Engineer: The target is a CesD/SycD/LcrH family type III secretion system chaperone from Pseudomonadota.

Target sequence: MSLNTEETMNLSDTFKQLRADLEALPSSKRLTFTDTEAIYSIAYNLVAQGHYEEGLRRFAILTLYRPTEAKYLAGLAVCNQMLGRYDFAIGNFAFAANIEPGKPEYLLNIAECEILKKDYVAARETLEAVIAFCKEKGGFDAIRERAEAMLAFVFKGVESAQC

Starting nanobody, numbered sequentially along the chain: QVQLQESGGGLVQAGGSLRLSCAASGNISSFFQMGWYRQAPGKEREFVAGIFIAGFINYADSVKGRFTISRDNAKNTVYLQMNSLKPEDTAVYYCAVRPLTALLRDSSPRYWGQGTQVTVSS

A model of the two together, with the target as the first chain:
């Protein structure tokens, strides 16, 4: 099954139309979990090859069909991030964080988007929240260390802008 | 457009407590981040405390252990409980939010309240 949309302008209306079209299909033609996982594998490989617009289209279909699957939202976020659409990426990661609230990596990815858009004030606030969570919960040493390294970069960025 | 109204500021002796409230128009469960900032005379506005989506919380080092941020989704209100107040806590306190719906439109505006004065006398 293929969704007949390549347009990302006015995403709310486009997604409503795509969702309505998918829900109108008979159950024998709807995508199963196995079908969406196969599409996910293709989309993942497209992203790994740097084909972010093609990956974006696949992840858009996946999130429309399975809107509560956090890894599909994360894939959509990565594509938006690599295409320079940082606020869309932040929104996608934020929805993924709501689905899986015990995973600090989504906020870490949000902070990376904030750094890329040079919003160092927001990035600092986000990174410090990640570090606080990791210190409180334990078992997230790698994520905490990455957040601390990113925070050090943010401080250097702020110091350079003051000159 | 989000509208924010702070209340609960005032004059208090050092060591005392205050509770600030920030009432928001709209559903605060749809905010990516809600936070408190403060600005002392002659200084730049600084971060005090924030609640992020999924319940992540951050405090400025200068207030850790003394201040507690919380929210009440039913009342669309964010609170800042300030204990063990010091004269250096004297500032205008601002509530600010980043709505999630603005991020879906590829923007990330931060909306600010009007501020409430907190004065801590020695």
């Amino acid at each position: 099954m293929s969704l007949n949309t390549e347009e990302t302008m006015n995403l709310s209306d486009t997604f409503k139309q795509l969702r309505a079209d998918l829900e109108a299909l008979p159950s024998s033609k709807r995508l199963t979990f196995t079908d969406t996982e196969a599409i996910y594998s293709i989309a993942y490989n497209l992203v790994a090859q740097g084909h972010y617009e093609e990956g974006l289209r696949r992840f858009a279909i996946l999130t429309l069909y399975r809107p509560t699957e956090a890894k599909y939202l994360a894939g959509l976020a990565v594509c938006n991030q690599m295409l320079g659409r940082y606020d869309f990426a932040i929104g996608n990661f934020a929805f993924a964080a709501n689905i899986e609230p015990g995973k600090p990596e989504y906020l870490l990815n949000i902070a990376e988007c904030e750094i890329l858009k040079k919003d160092y004030v927001a990035a600092r606030e986000t990174l410090e929240a990640v570090i606080a969570f990791c210190k409180e919960k334990g078992g997230f040493d790698a994520i905490r260390e990455r957040a601390e390294a990113m925070l050090a970069f943010v401080f250097k960025g702020v110091e350079s802008a003051q000159c | 457009q989000v509208q924010l109204q702070e209340s609960g500021g005032g004059l208090v002796q050092a060591g005392g407590s205050l509770r600030l409230s920030c009432a928001a128009s709209g559903n605060i469960s749809s905010f990516f981040q809600m936070g408190w900032y403060r600005q002392a005379p002659g200084k730049e506005r600084e971060f005090v405390a924030g609640i992020f989506i999924a319940g992540f919380i951050n405090y400025a080092d200068s207030v850790k252990g003394r201040f507690t941020i919380s929210r009440d989704n039913a009342k669309n209100t964010v609170y800042l409980q300030m204990n063990s107040l010091k004269p250096e806590d004297t500032a205008v306190y601002y509530c600010a939010v980043r709505p999630l719906t603005a991020l879906l439109r590829d923007s990330s505006p931060r909306y600010w309240g009007q501020g409430t004065q907190v004065t801590v006398s020695s």

Analyst: All structures and outcomes here are computed, not measured in experiments.

Engineer: What do R98F and L104Y, both in the nanobody's CDR3, do?

Analyst: They bring a large predicted loss. R98 forms a salt bridge with target E114, while L104 only grazes target F88. The mutant cannot be placed reliably on the target. Losing the charge pair is a plausible cause, though the tyrosine may contribute. The starting design remains the parent.

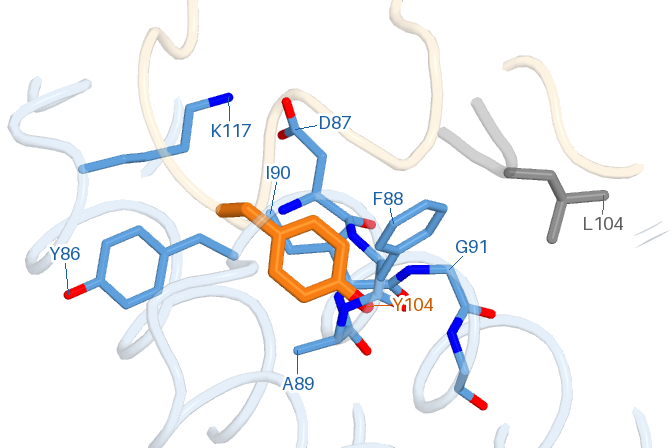
L104Y overlaid on the parent's pose, with the old side chain gray, the new one orange and target residues, including D87 and F88, blue. These views use one predicted model apiece and draw its polar contacts as dashes; some don't hold up in repeat predictions, and the text doesn't count them.

Engineer: What about A54G in CDR2 with A102P in CDR3?

Analyst: This mutant ranks higher and becomes the parent. A54 rests against target A97 and P101; with glycine, the pose shifts and the backbone hydrogen-bonds to that of target G102, which binder F56 now contacts too. Removing the methyl may let the loops approach closely. Binder P102 brushes target N10 and F88 where alanine had no stable contact, and binder D106 leaves F88. Either substitution could supply the gain.

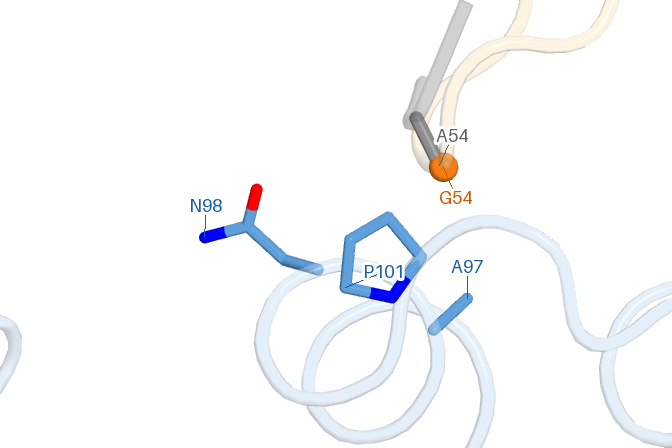
A54G beside target A97, N98 and P101.

Engineer: And I53R in CDR2 with L100N in CDR3?

Analyst: The modelled interface deteriorates sharply. In the parent, I53 lies against target A94 and N98, while L100 meets target A94 and F95 and makes a backbone hydrogen bond to N10. Both hydrophobic side chains become polar, and no dependable pose emerges.

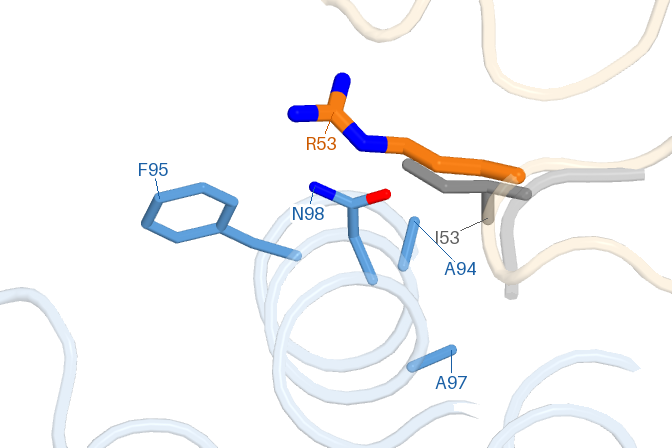
I53R with target A94, F95, A97 and N98.

Engineer: How does I53R fare alone?

Analyst: It ranks far lower, so it is damaging even without L100N. Arginine hydrogen-bonds to target N98 but gives up the contact with A94. A long, charged side chain seems a poor match for that small nonpolar patch of helix.

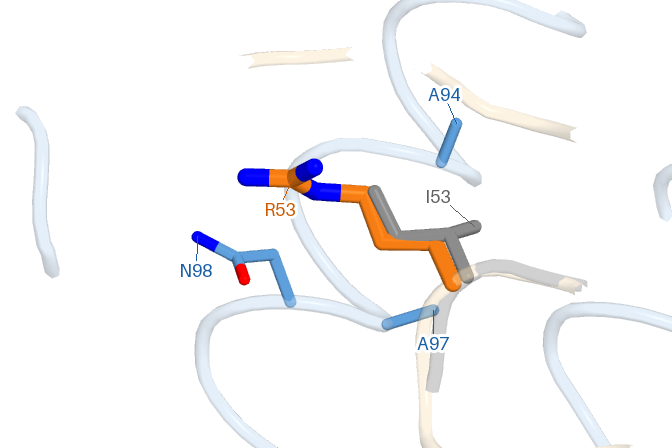
I53R near target A94, A97 and N98.

Engineer: What happens with Q33D in CDR1 and S107H in CDR3?

Analyst: The pair is predicted to diminish binding greatly. Q33 hydrogen-bonds to target E125, whereas aspartate holds no lasting contact; it cannot donate that bond and may be repelled. Histidine loses serine's faint contact with target D87 and K117. The pose also moves, separating binder F52 from target L107 and T126. I suspect the aspartate, but its effect is not isolated.

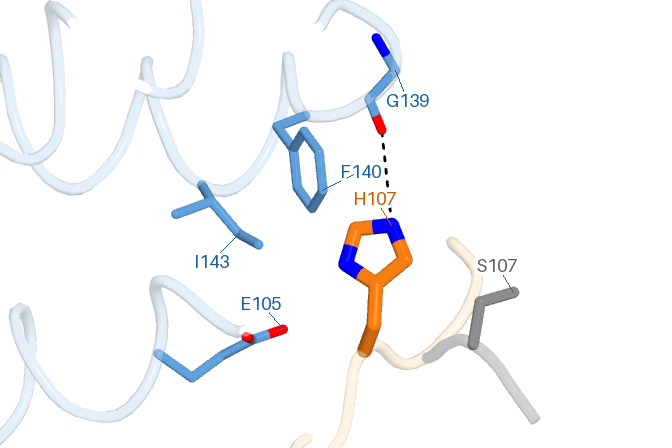
S107H with the parent overlaid on the new pose, showing target E105, G139, F140 and I143.

Engineer: What does L100I do in CDR3?

Analyst: The ranking is essentially unchanged, so the parent keeps leucine. Isoleucine still meets target A94 and F95, though the backbone hydrogen bond to target N10 disappears. That suggests the bond is dispensable and either hydrophobic shape fits.

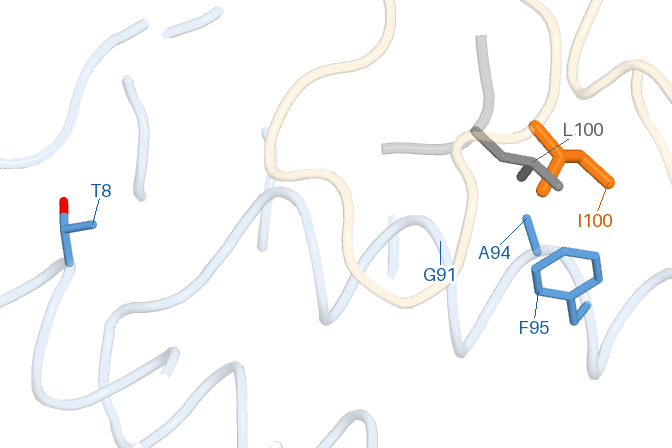
L100I among target T8, G91, A94 and F95.

Engineer: How about I53W and G54S together in CDR2?

Analyst: That mutant ranks much worse. Tryptophan keeps target N98 but loses A94, and serine touches target P101 in place of the backbone bond to G102. In the shifted pose, binder F52 leaves target E125, and binder F56 trades target G102 for A129 and V130. Added bulk probably displaces the loop, though the blame cannot be divided.

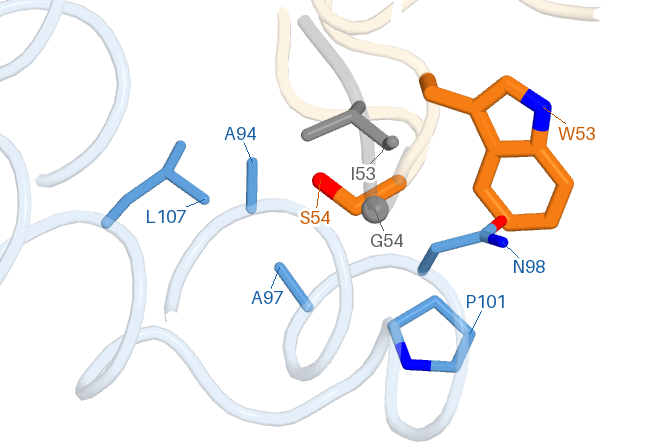
I53W and G54S with target A94, A97, N98, P101 and L107.

Engineer: And F52E in CDR2 with L104E in CDR3?

Analyst: The predicted loss is large. F52 sits against target L107, E125, T126 and A129, while L104 skims target D87 and F88. The mutant has no convincing bound arrangement. Each glutamate would bring negative charge near a target acid, and F52E also removes a well-seated ring, so repulsion and lost packing are both plausible.

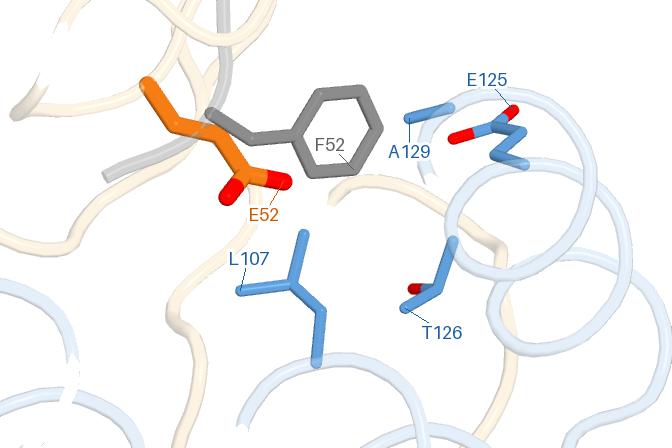
F52E overlaid on the parent's pose beside target L107, E125, T126 and A129.

Engineer: What comes of T101P and S107P in CDR3?

Analyst: The mutant ranks about level with the parent, and neither proline is kept. Position 101 exchanges glancing contacts with target D87 and G91 for one with F95. P107 settles against target D87 and F88, closer than serine, without net benefit. This stretch appears to tolerate a more constrained backbone.

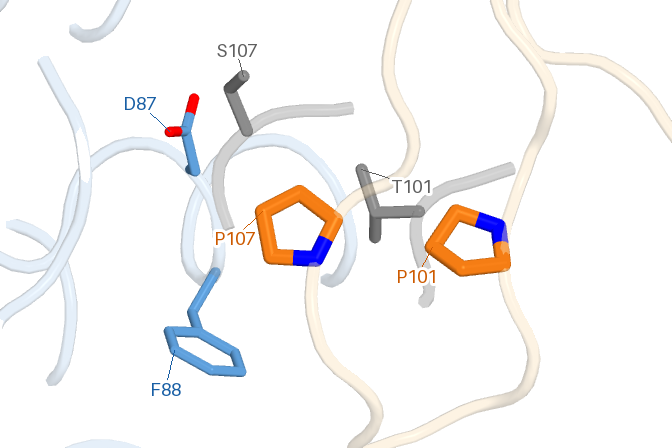
T101P and S107P near target D87 and F88, with the parent overlaid on the new pose.

Engineer: What about N27G in CDR1 with I53Y in CDR2?

Analyst: Together they rank far lower. Neither residue at 27 engages the target consistently. Tyrosine, like arginine, hydrogen-bonds to target N98 and loses A94. The pose shifts, and binder G54 and F56 both lose target G102, although binder D106 regains target F88. Excess size at 53 is again the likelier explanation.

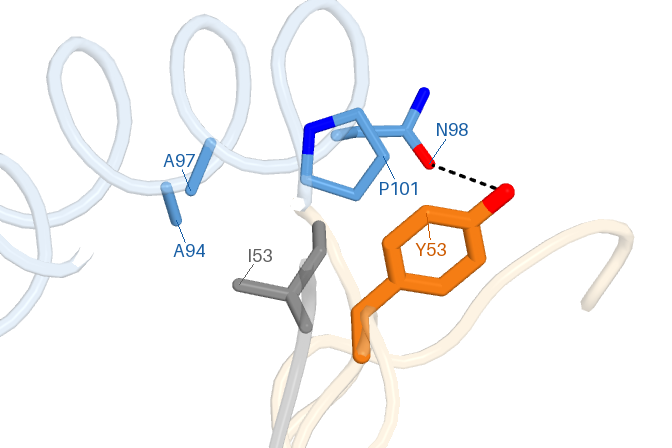
I53Y beside target A94, A97, N98 and P101.

Engineer: How do F56W in CDR2 and L103D in CDR3 fare?

Analyst: The modelled interface deteriorates. F56 nestles among target G102, P104, L107 and F133. Tryptophan loses G102 but adds target K103 and V130 and hydrogen-bonds to the P101 backbone. As the pose moves, binder G54 loses its backbone bond, which may offset those additions. Aspartate at 103 also drops leucine's light contact with target S12 and F88, so either substitution could be responsible.

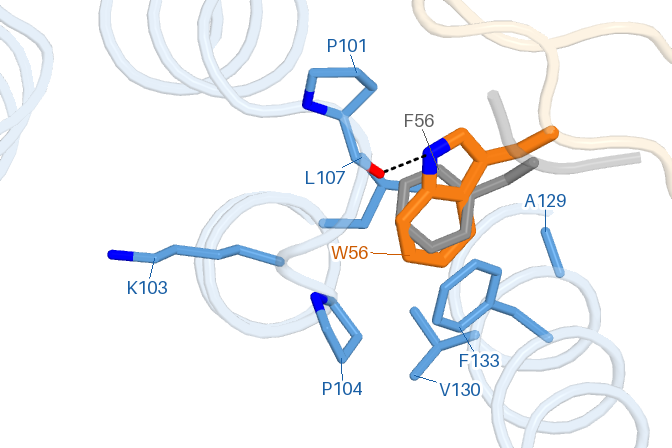
F56W among target residues including P101, P104, L107 and F133.

Engineer: And F56S with R98S?

Analyst: Binding is predicted to diminish greatly. Serine is too short to replace either the ring against target P104, L107 and F133 or the arginine reaching target E114, and it has no charge for a salt bridge. No reliable pose remains, consistent with losing anchors, though their separate importance is unresolved.

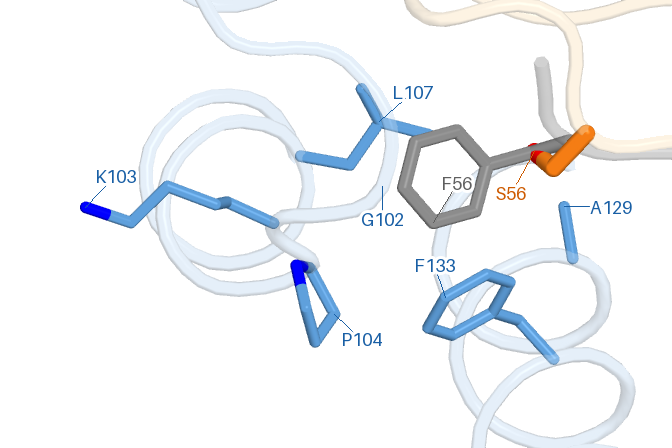
F56S overlaid on the parent's pose, with target residues including G102, P104, L107 and F133.

Engineer: What do I53V in CDR2 and L104S in CDR3 give?

Analyst: A predicted gain, and both pass into the new parent. Valine retains target A94 and N98 and adds A97, while binder F56 picks up target K103. S104 only grazes target F88, where leucine grazed D87 too. A smaller hydrophobic residue may seat CDR2 more snugly, but serine could also help at the edge of the interface.

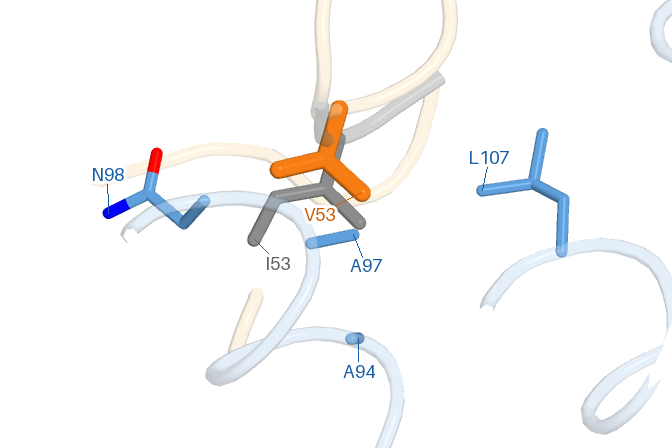
I53V with target A94, A97, N98 and L107.

Engineer: What about F52L in CDR2 with S108G in CDR3?

Analyst: This one ranks worse. Leucine preserves the contacts with target L107, T126 and A129 but not E125, perhaps because it lacks the ring's reach. Position 108 has no persistent contact either way, although glycine could loosen CDR3.

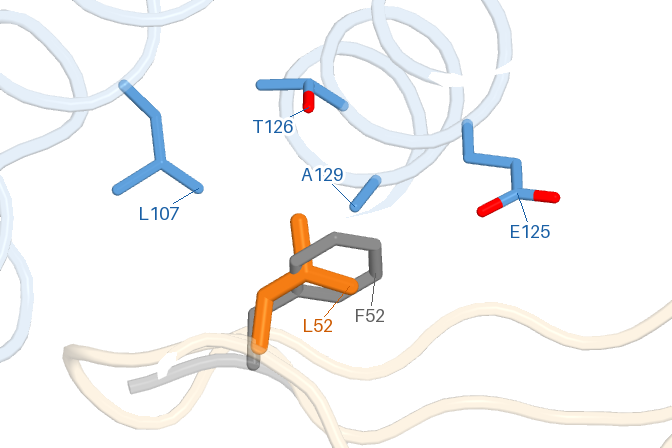
F52L against target L107, E125, T126 and A129.

Engineer: And F52T by itself?

Analyst: The modelled interface deteriorates severely, leaving no trustworthy pose. Threonine is small and partly polar, and probably cannot span the surface that phenylalanine covers across target L107, E125, T126 and A129. Here the loss belongs to position 52 alone.

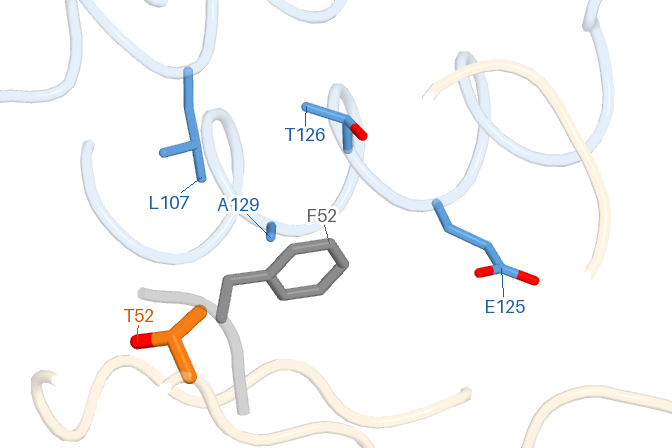
F52T overlaid on the parent's pose near target L107, E125, T126 and A129.

Engineer: What does F32L do in CDR1?

Analyst: It is predicted to boost binding and joins the parent. Phenylalanine contacts target A94 and I110, whereas leucine meets target I90. Elsewhere, binder F52, V53 and N58 lose their packing with target L107, N98 and E128, respectively. Leucine against isoleucine is a reasonable hydrophobic match, but the contacts do not readily explain the gain.

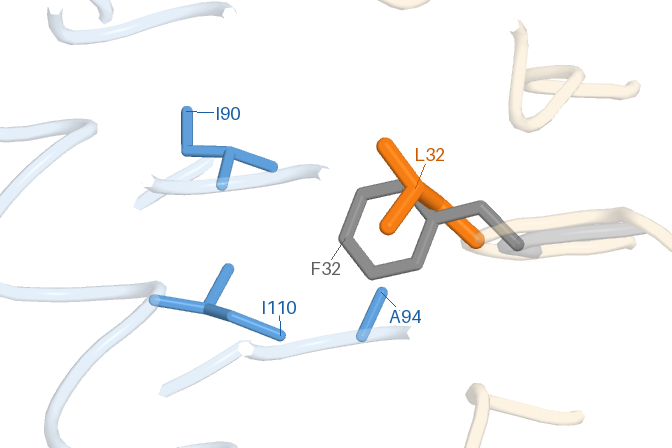
F32L with target I90, A94 and I110, the earlier binder overlaid on the new pose.

Engineer: How does G54V in CDR2 fare?

Analyst: It ranks far lower, so glycine stays. Valine touches target A97, N98 and P101, but the backbone bond to G102 is gone. The pose shifts: binder V53 loses target A94 and A97, binder F56 exchanges target G102 for A129, and binder N58 regains target E128. The branched side chain seems to wedge CDR2 out of place.

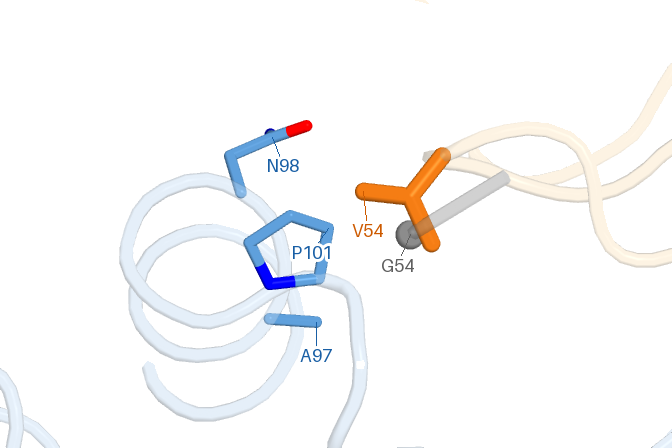
G54V beside target A97, N98 and P101.

Engineer: Which design is best overall?

Analyst: The one carrying F32L, I53V, A54G, A102P and L104S. It ranks far higher than the start, and its interface is confidently predicted.

Final sequence: QVQLQESGGGLVQAGGSLRLSCAASGNISSFLQMGWYRQAPGKEREFVAGIFVGGFINYADSVKGRFTISRDNAKNTVYLQMNSLKPEDTAVYYCAVRPLTPLSRDSSPRYWGQGTQVTVSS

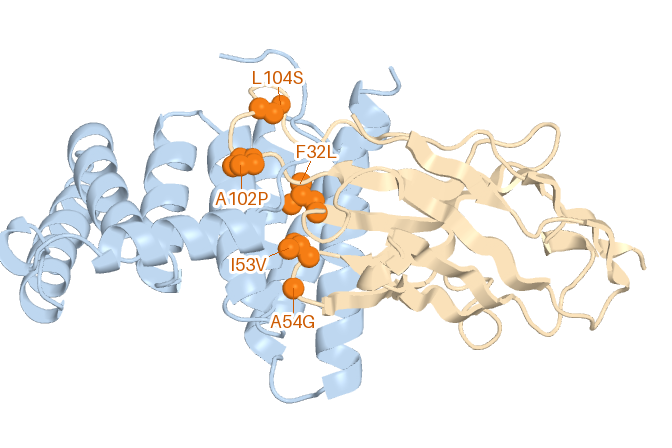
The whole final complex, with the target pale blue, the binder pale orange and side chains that differ from the start as orange spheres.

Engineer: What does this target want from a binder?

Analyst: The predictions favor a close-fitting CDR2. That means phenylalanine at 52 against target E125, T126 and A129, a compact hydrophobic residue at 53 against target A94 and A97, and glycine at 54 for the backbone bond to target G102. Phenylalanine at 56 covers that target loop along with L107 and F133. In CDR1, leucine at 32, beside target I90, is preferred to phenylalanine.

Around this core, the favored design complements the target's acids. Binder R98 pairs with target E114, while binder Q33 and Y37 hydrogen-bond to target E125 and binder R110 forms a salt bridge with it. That advice rests on modelled contacts and combined substitutions, and Y37 and R110 are never varied. Parts of CDR3 are more forgiving, accepting leucine or isoleucine at 100 and prolines at 101 and 107.

The predictions argue against shrinking F52, placing large or charged residues at 53, or adding bulk at 54. Less directly, they disfavor replacing F56 or R98 and introducing acids near target E125. An extra hydrogen bond is no assurance of a predicted gain when it comes at the cost of CDR2's fit.